Side-chain chemistry of a minibinder interface with an OsmC family protein

The site on this actinomycete OsmC family protein poses a mixed chemical problem. An exposed strand edge offers backbone hydrogen bonds, while the adjoining helix presents small nonpolar residues alongside an aspartate and a tyrosine. A 64-residue minibinder has to accommodate both. All structures and binding outcomes described here are computed, and none comes from measurement.

Target sequence: MGVRDEVAAHYRLADGDYIPATTTLDYLVGAIAGCLAGTFGGRLAALGQSASDGALVTEATGELVVADGVIRVRSVDLRYELKIADGIDAAKVRRAHETHARFCPVAQSVKDSIEINTHLEIVTPKA

Starting binder: GPKIKSPEVTIPVTPKTTFGDIMKALREHARKYPEAYGEGKITVRIEFKEKTNGFTMIVQREAN

Predicted structure:
């Protein structure tokens, strides 16, 4: 009862009062990013490339718009930065990137409502 | 008009981290920096952490 009443109050506020209700959109963008990064990371691991500890950095930017009186995520642009290890075939990494979203359950679940684009930058670590 | 950016909020996520833990951090950030919330952008940076079997989620808001 009390918890439901507080949530309802948050969701029924004026323009500036949408702020608490919109924090689930942060989680939504985070889930999209986490699923895509996890899927890509698994493909990298299969090639012998670590995704951990700074090797793969993922930055997702969600665009928020108001449509039909409701704020929503219209699009997510996701940028990967990968510090590629010696001996890893960059062409195989790029192909893994080009196809990974098709195997991401979250991205596939929302693709008809949220435009998702991913970009890969491969960086060779300095000697 | 000028774009308003929040500071980044860093949320470590491990297998023990709950939905409630993440939402509490995000709601507190929104309460501190309400001017950055609304139409605009949500930026989320993910960095995997092998030692904790998890990741760091770093969130920033920018209002139009």
């Amino acid at each position: 009862m009390g918890v439901r009443d507080e949530v309802a109050a948050h969701y029924r506020l004026a323009d500036g009062d949408y702020i608490p209700a919109t924090t689930t959109l942060d989680y939504l963008v985070g889930a999209i990013a986490g699923c895509l990064a996890g899927t890509f990371g698994g493909r990298l691991a299969a090639l012998g490339q670590s995704a951990s500890d700074g090797a793969l950095v993922t930055e997702a930017t969600g665009e928020l718009v108001v449509a039909d009186g409701v704020i929503r995520v219209r699009s997510v642009d996701l940028r990967y930065e990968l510090k590629i290890a010696d001996g890893i075939d960059a062409a195989k990494v790029r192909r893994a990137h080009e196809t990974h979203a098709r195997f991401c359950p979250v991205a596939q679940s929302v693709k008809d409502s949220i435009e998702i684009n991913t970009h890969l930058e491969i960086v060779t670590p300095k000697a | 008009g000028p774009k308003i950016k929040s500071p980044e909020v860093t949320i470590p996520v491990t297998p023990k981290t709950t939905f409630g833990d993440i939402m509490k951090a995000l709601r507190e950030h929104a309460r501190k920096y309400p001017e950055a919330y609304g139409e605009g952008k949500i930026t989320v940076r993910i960095e995997f952490k092998e030692k904790t079997n998890g990741f760091t989620m770093i969130v920033q808001r920018e209002a139009n």

Initially, the binder's second strand pairs with the target's edge strand, and its helix lies against target T23 to Y27. Each trial mutates the working design and is compared with it. Residues belong to the binder unless marked as the target's.

Trial 1 evaluates I42T and E50K, and the resulting binder is predicted to be tighter than the starting design. On the second strand, threonine gives up isoleucine's contact with target L25 but hydrogen-bonds to target D26. In the following loop, lysine removes a negative charge near target D53 and forms a backbone hydrogen bond with it. Either could help, and both are carried forward.

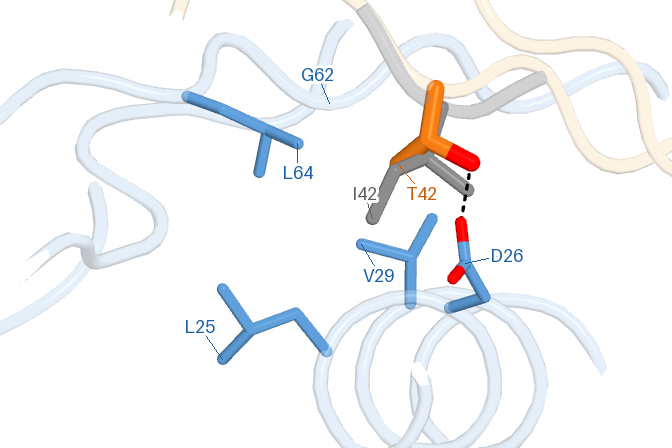
I42T beside target L25, D26, V29, G62 and L64, with the old side chain gray, the new one orange and target residues blue. The close-ups each come from a single predicted structure, whose polar contacts are dashed; some don't hold up in repeat predictions, and the text doesn't count them.

In trial 2, modeling suggests that upon Y37E and I46R the binder loses much affinity. The loop glutamate gains a hydrogen bond to target T22. Arginine keeps the strand pairing but brings a charge against target A33 and G34, a nonpolar patch that probably suits isoleucine better.

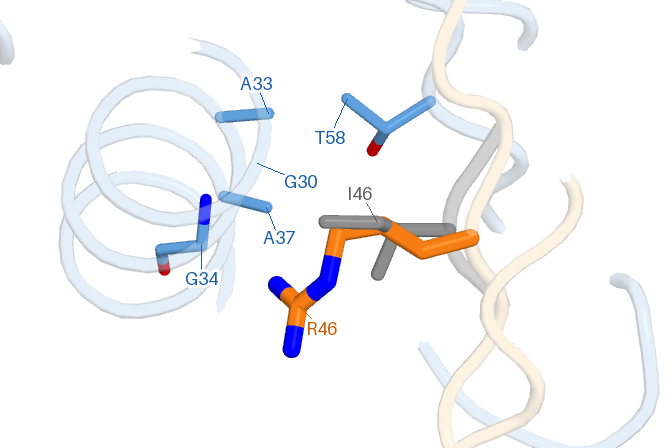
I46R with target G30, A33, G34, A37 and T58.

Predicted affinity following L26F, K41A and F48L in trial 3 decreases sharply. Phenylalanine on the helix adds contact with target Y27, but alanine largely withdraws from target T61, and leucine no longer reaches target A37 and S52. Shortening these two strand side chains may cost more than the new ring supplies.

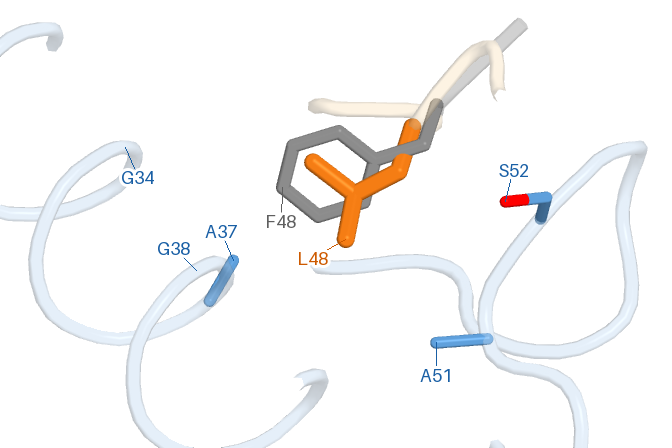
F48L with target G34, A37, G38, A51 and S52.

Trial 4 examines L26Y, G38V, I46V and K50Q, and the computed result is a large loss of binding. Tyrosine reaches target Y27 and the loop valine meets target Y18. However, V46 falls short of target A33 and Q50 loses the backbone bond to target D53, plausibly loosening that end of the strand.

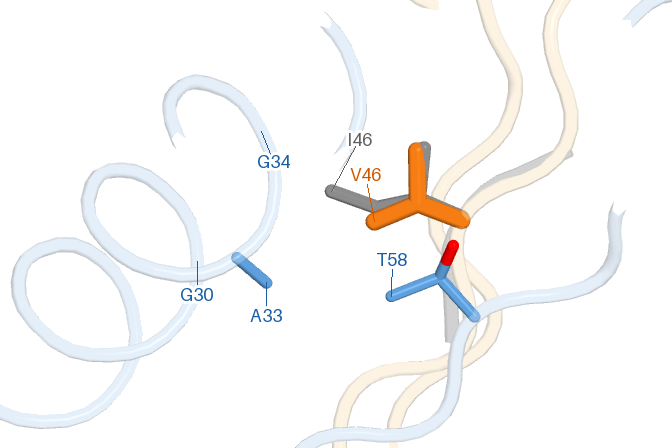
I46V with target G30, A33, G34 and T58.

The binder of trial 5, bearing R27Q, K49E and T56I, is predicted to be tighter than the working design. Helix position 27 shifts from target P20 to T23, and neighboring L26 gains target Y27. Position 49 still only grazes target D53, and 56 has no persistent contact, so the cause is unclear. All three are retained.

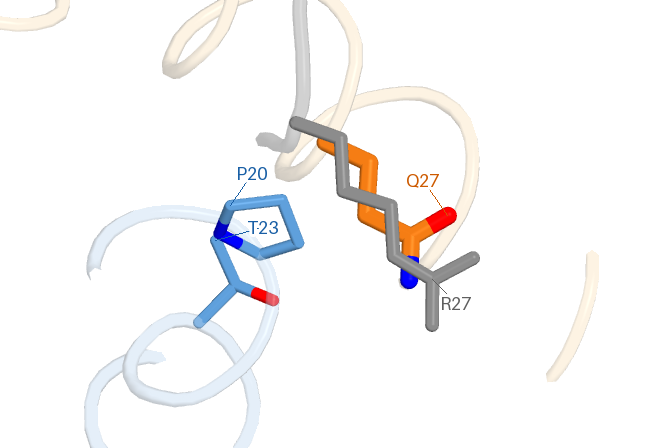
R27Q with target P20 and T23.

Upon Q27H and T42I in trial 6, the modeled binder loses affinity. Histidine touches target P20 and hydrogen-bonds to target T23. Isoleucine recovers target L25 and L64 but cannot hydrogen-bond to target D26. Together with trial 1, this suggests that the hydroxyl is worth more than added nonpolar contact.

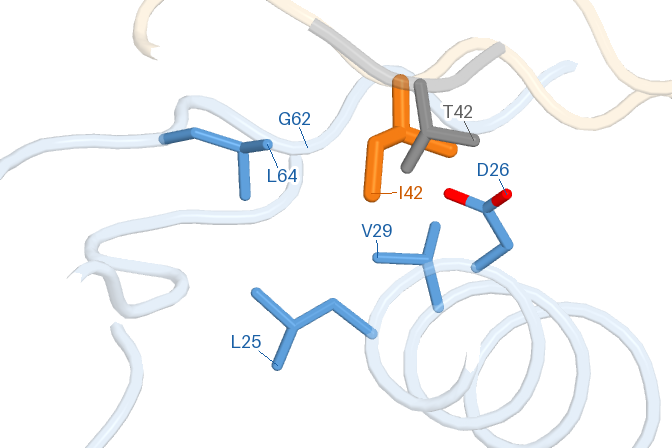
T42I with target L25, D26, V29, G62 and L64.

With M23T and P34Y in trial 7, predicted affinity falls steeply. Methionine extends from the helix across target T23, T24 and Y27, whereas the short threonine only brushes the last of these. That lost coverage is the likelier cause, since loop position 34 remains marginal, although removing proline could also affect the fold.

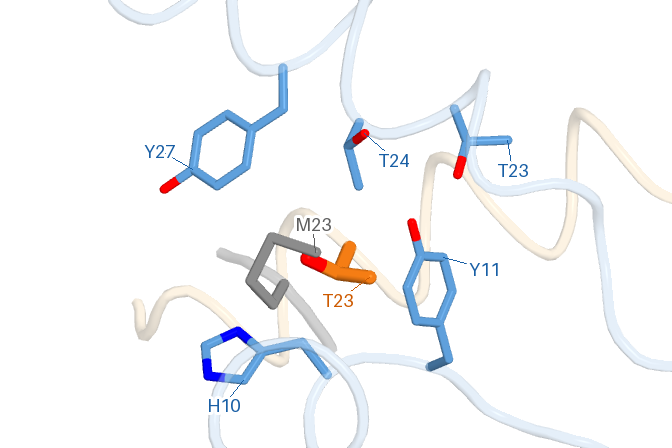
M23T with target H10, Y11, T23, T24 and Y27.

For the F19Y, G38K, K51E and I58T variant of trial 8, the computed result is a gain in binding. Tyrosine keeps the helix's contact with target Y27, loop position 38 stays peripheral, and 51 and 58 make no lasting contact. Elsewhere, T43 gains a hydrogen bond to target T61, but the contacts single out no mutation. All four join the working design.

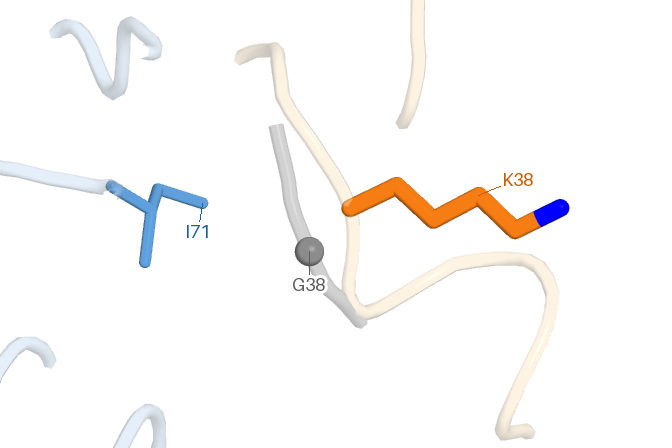
G38K with target I71.

Trial 9 tests E39S, K41R and R61Q, giving a binder predicted to be far looser. R41 gains a salt bridge to target E63, but the loop serine loses glutamate's hold on target V65 and V66. On the third strand, glutamine reduces the salt bridge with target D26 to a neutral hydrogen bond and releases the target T22 backbone. These losses apparently outweigh the new ion pair.

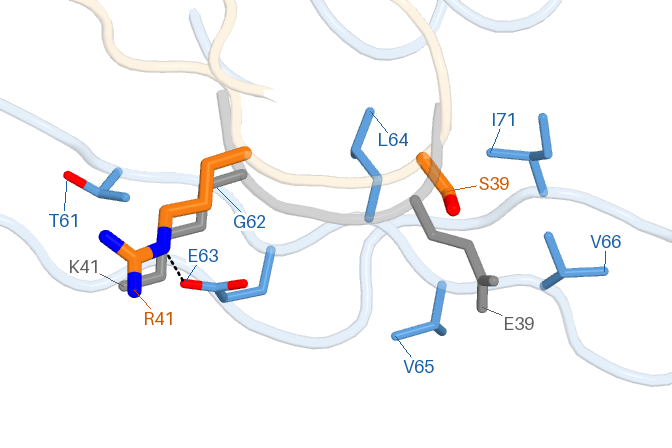
E39S and K41R with target T61 to V66 and I71.

Modeling of Y19D, I22V and E39R in trial 10 indicates a loss of affinity. Both smaller helix residues still touch target Y27, aspartate with a hydrogen bond, but they offer it less nonpolar surface. Arginine loses target V65 and the hydrogen bond to the target V66 backbone, which may also contribute.

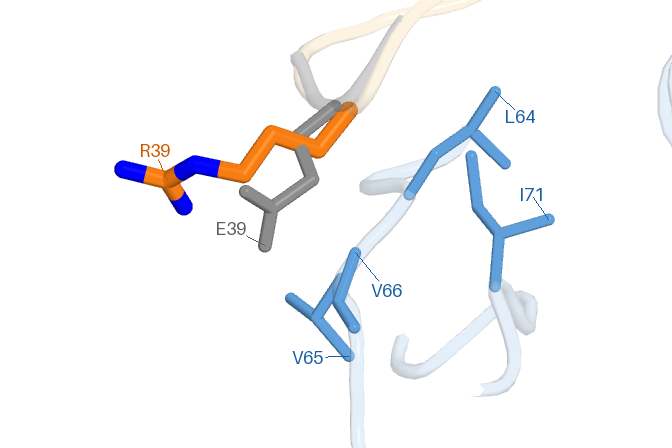
E39R with target L64, V65, V66 and I71.

After I22F, Q27W and T43Q in trial 11, expected affinity decreases. Phenylalanine stays on target Y27, tryptophan trades target T23 for H10, and glutamine keeps the bond to target T61 while leaving E59. V44 also loses target G30, so the added bulk may shift the strand's seating.

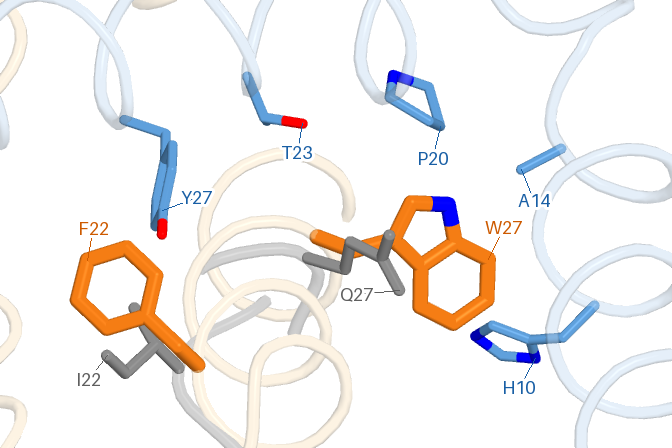
Q27W and I22F with target H10, A14, P20, T23 and Y27.

Binding of the Q27L and R61Y variant in trial 12 shows a large predicted loss. Leucine retains target P20 but not T23. Tyrosine scarcely reaches target D26 and forfeits arginine's salt bridge, along with its links to target T22 and L64. The aspartate thus loses its positive partner, a plausible penalty within an interface.

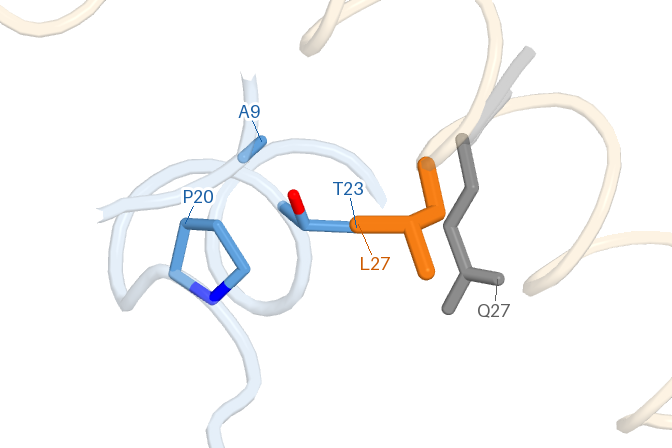
Q27L with target A9, P20 and T23.

Trial 13 combines E47M with R61Y, and this binder is computed to be much looser than the working design. Methionine preserves the strand's contact with target V57. Here tyrosine does hydrogen-bond to target D26, which suggests that a neutral donor is a poor substitute for arginine's charge and reach.

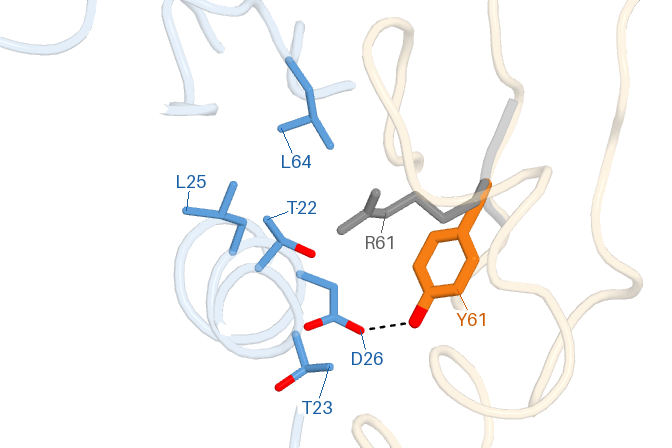
R61Y with target T22, T23, L25, D26 and L64.

Upon P2K, K38E, T42I and K50D in trial 14, modeling suggests that the binder loses affinity. Position 2 is off the interface and 38 remains at its edge. Isoleucine again drops the hydrogen bond to target D26. Aspartate bonds to target S52 but restores a like charge near target D53, so both features gained in trial 1 are undone.

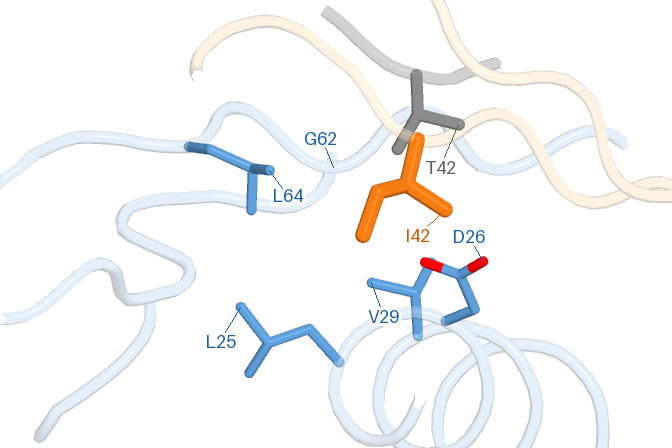
T42I with target L25, D26, V29, G62 and L64.

Following Y19V and I46Q in trial 15, computed affinity drops greatly. Valine still meets target Y27, though without a ring. Glutamine exchanges nonpolar contact with target A33 for hydrogen bonds to the backbone of target G30 and G34, while F48 loses target A37. Helical backbone is generally hydrogen-bonded already, so the exchange probably returns little.

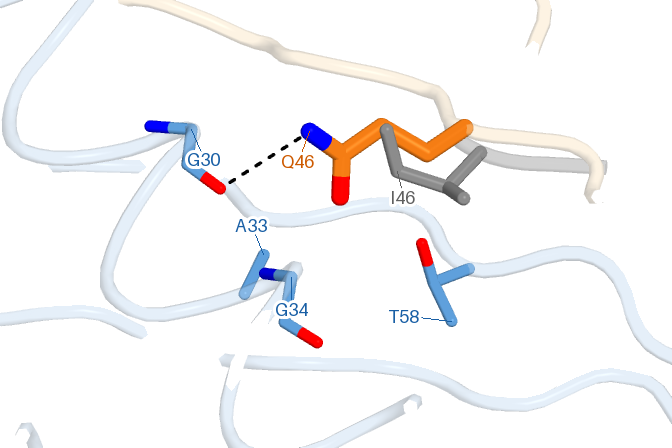
I46Q with target G30, A33, G34 and T58.

Trial 16 examines L26M and T42I, and the prediction is a large loss of binding. Methionine adds target Y27 to leucine's contacts, while isoleucine once more removes the hydroxyl bond to target D26, and R61 leaves target L64. The contacts do not explain why this loss exceeds those in trials 6 and 14.

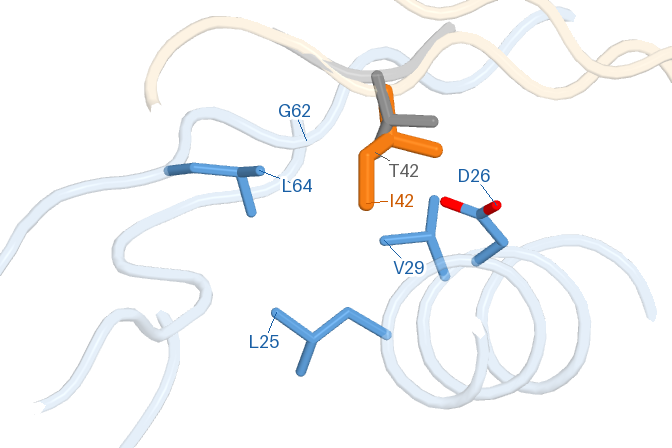
T42I with target L25, D26, V29, G62 and L64.

The binder of trial 17 carries K41Y, T42S, I46H and R61S and is predicted to be far looser. Tyrosine adds target E63, and S42 keeps the bond to target D26 but loses target V29. Histidine sets a polar ring against target G30, A33 and G34, and S61 abandons the salt bridge. The last two echo earlier losses, though neither is isolated.

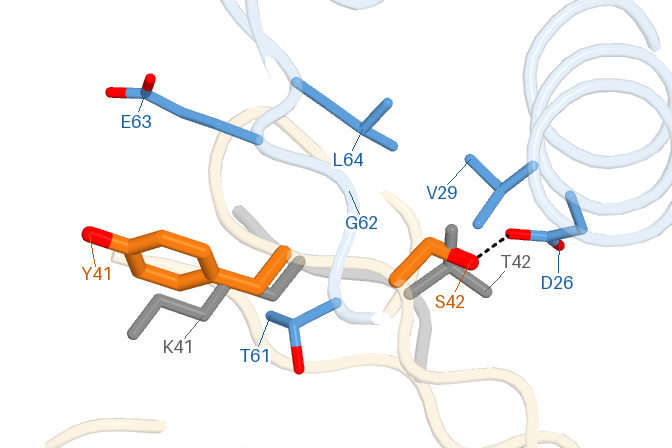
T42S and K41Y with target D26, V29 and T61 to L64.

With Y19F, I22M, Y37S and E49I in trial 18, the modeled binder loses a great deal of affinity. Positions 19 and 22 stay on target Y27, and 49 remains peripheral. Serine touches target P20 where tyrosine covered T23. L26 also leaves target T23, and T42 loses target V29 and L64, hinting at a wider disturbance of the fit.

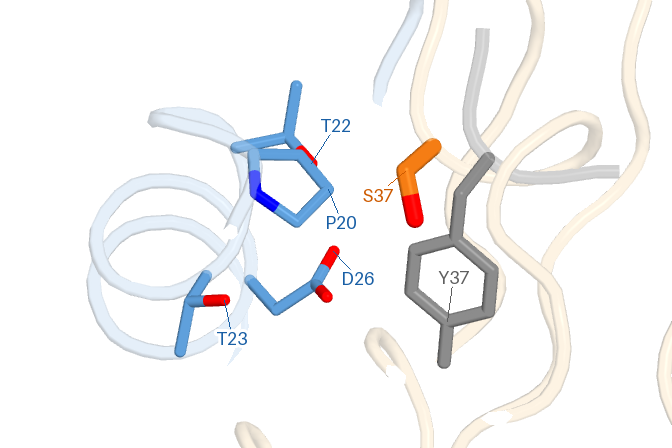
Y37S with target P20, T22, T23 and D26.

Predicted affinity following Y19F, E35K, I46L and K50E in trial 19 decreases. Phenylalanine and leucine preserve the contacts with target Y27 and A33, respectively, and loop position 35 stays away from the target. Glutamate keeps the backbone bond to target D53 but places a negative charge beside it, making repulsion the most evident explanation.

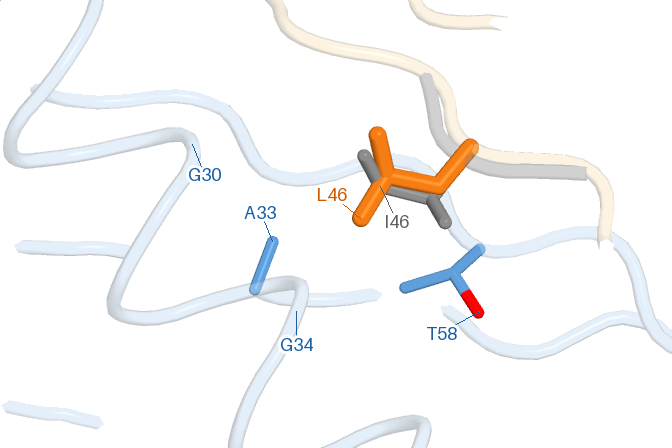
I46L with target G30, A33, G34 and T58.

The best design overall is that of trial 8, which accumulates the mutations of trials 1, 5 and 8. It is predicted to bind far better than the starting design, with a confidently modeled interface.

Final binder: GPKIKSPEVTIPVTPKTTYGDIMKALQEHARKYPEAYKEGKTTVRIEFEKETNGFIMTVQREAN

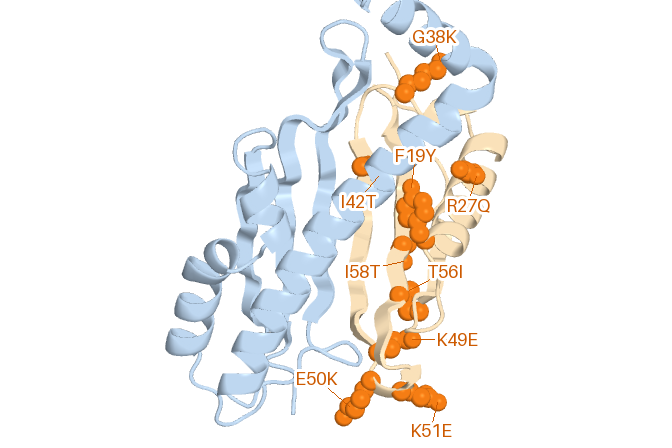
The final complex, with the target pale blue, the binder pale orange and side chains that differ from the start as orange spheres.

Because mutations always come in groups, preferences at single positions are inferences. The predictions favor a binder whose residues 40 to 48 pair with the target's strand edge and adjoining loop, presenting nonpolar V44, I46 and F48 to the helix face from target V29 to A37. Target D26 appears best served by both threonine at 42 and arginine at 61. On the binder's helix, an aromatic residue at 19, I22, M23 and L26 cover target T23 to Y27, with glutamine at 27 alongside, while E39 holds the backbone of target V66.

The predictions disfavor polar, charged or shorter residues at 46, neutral replacements for R61, isoleucine at 42, smaller side chains at 23 and 48, and an acid at 50 beside target D53, where lysine is preferred. Extra contacts elsewhere do not appear to repay the loss of these features.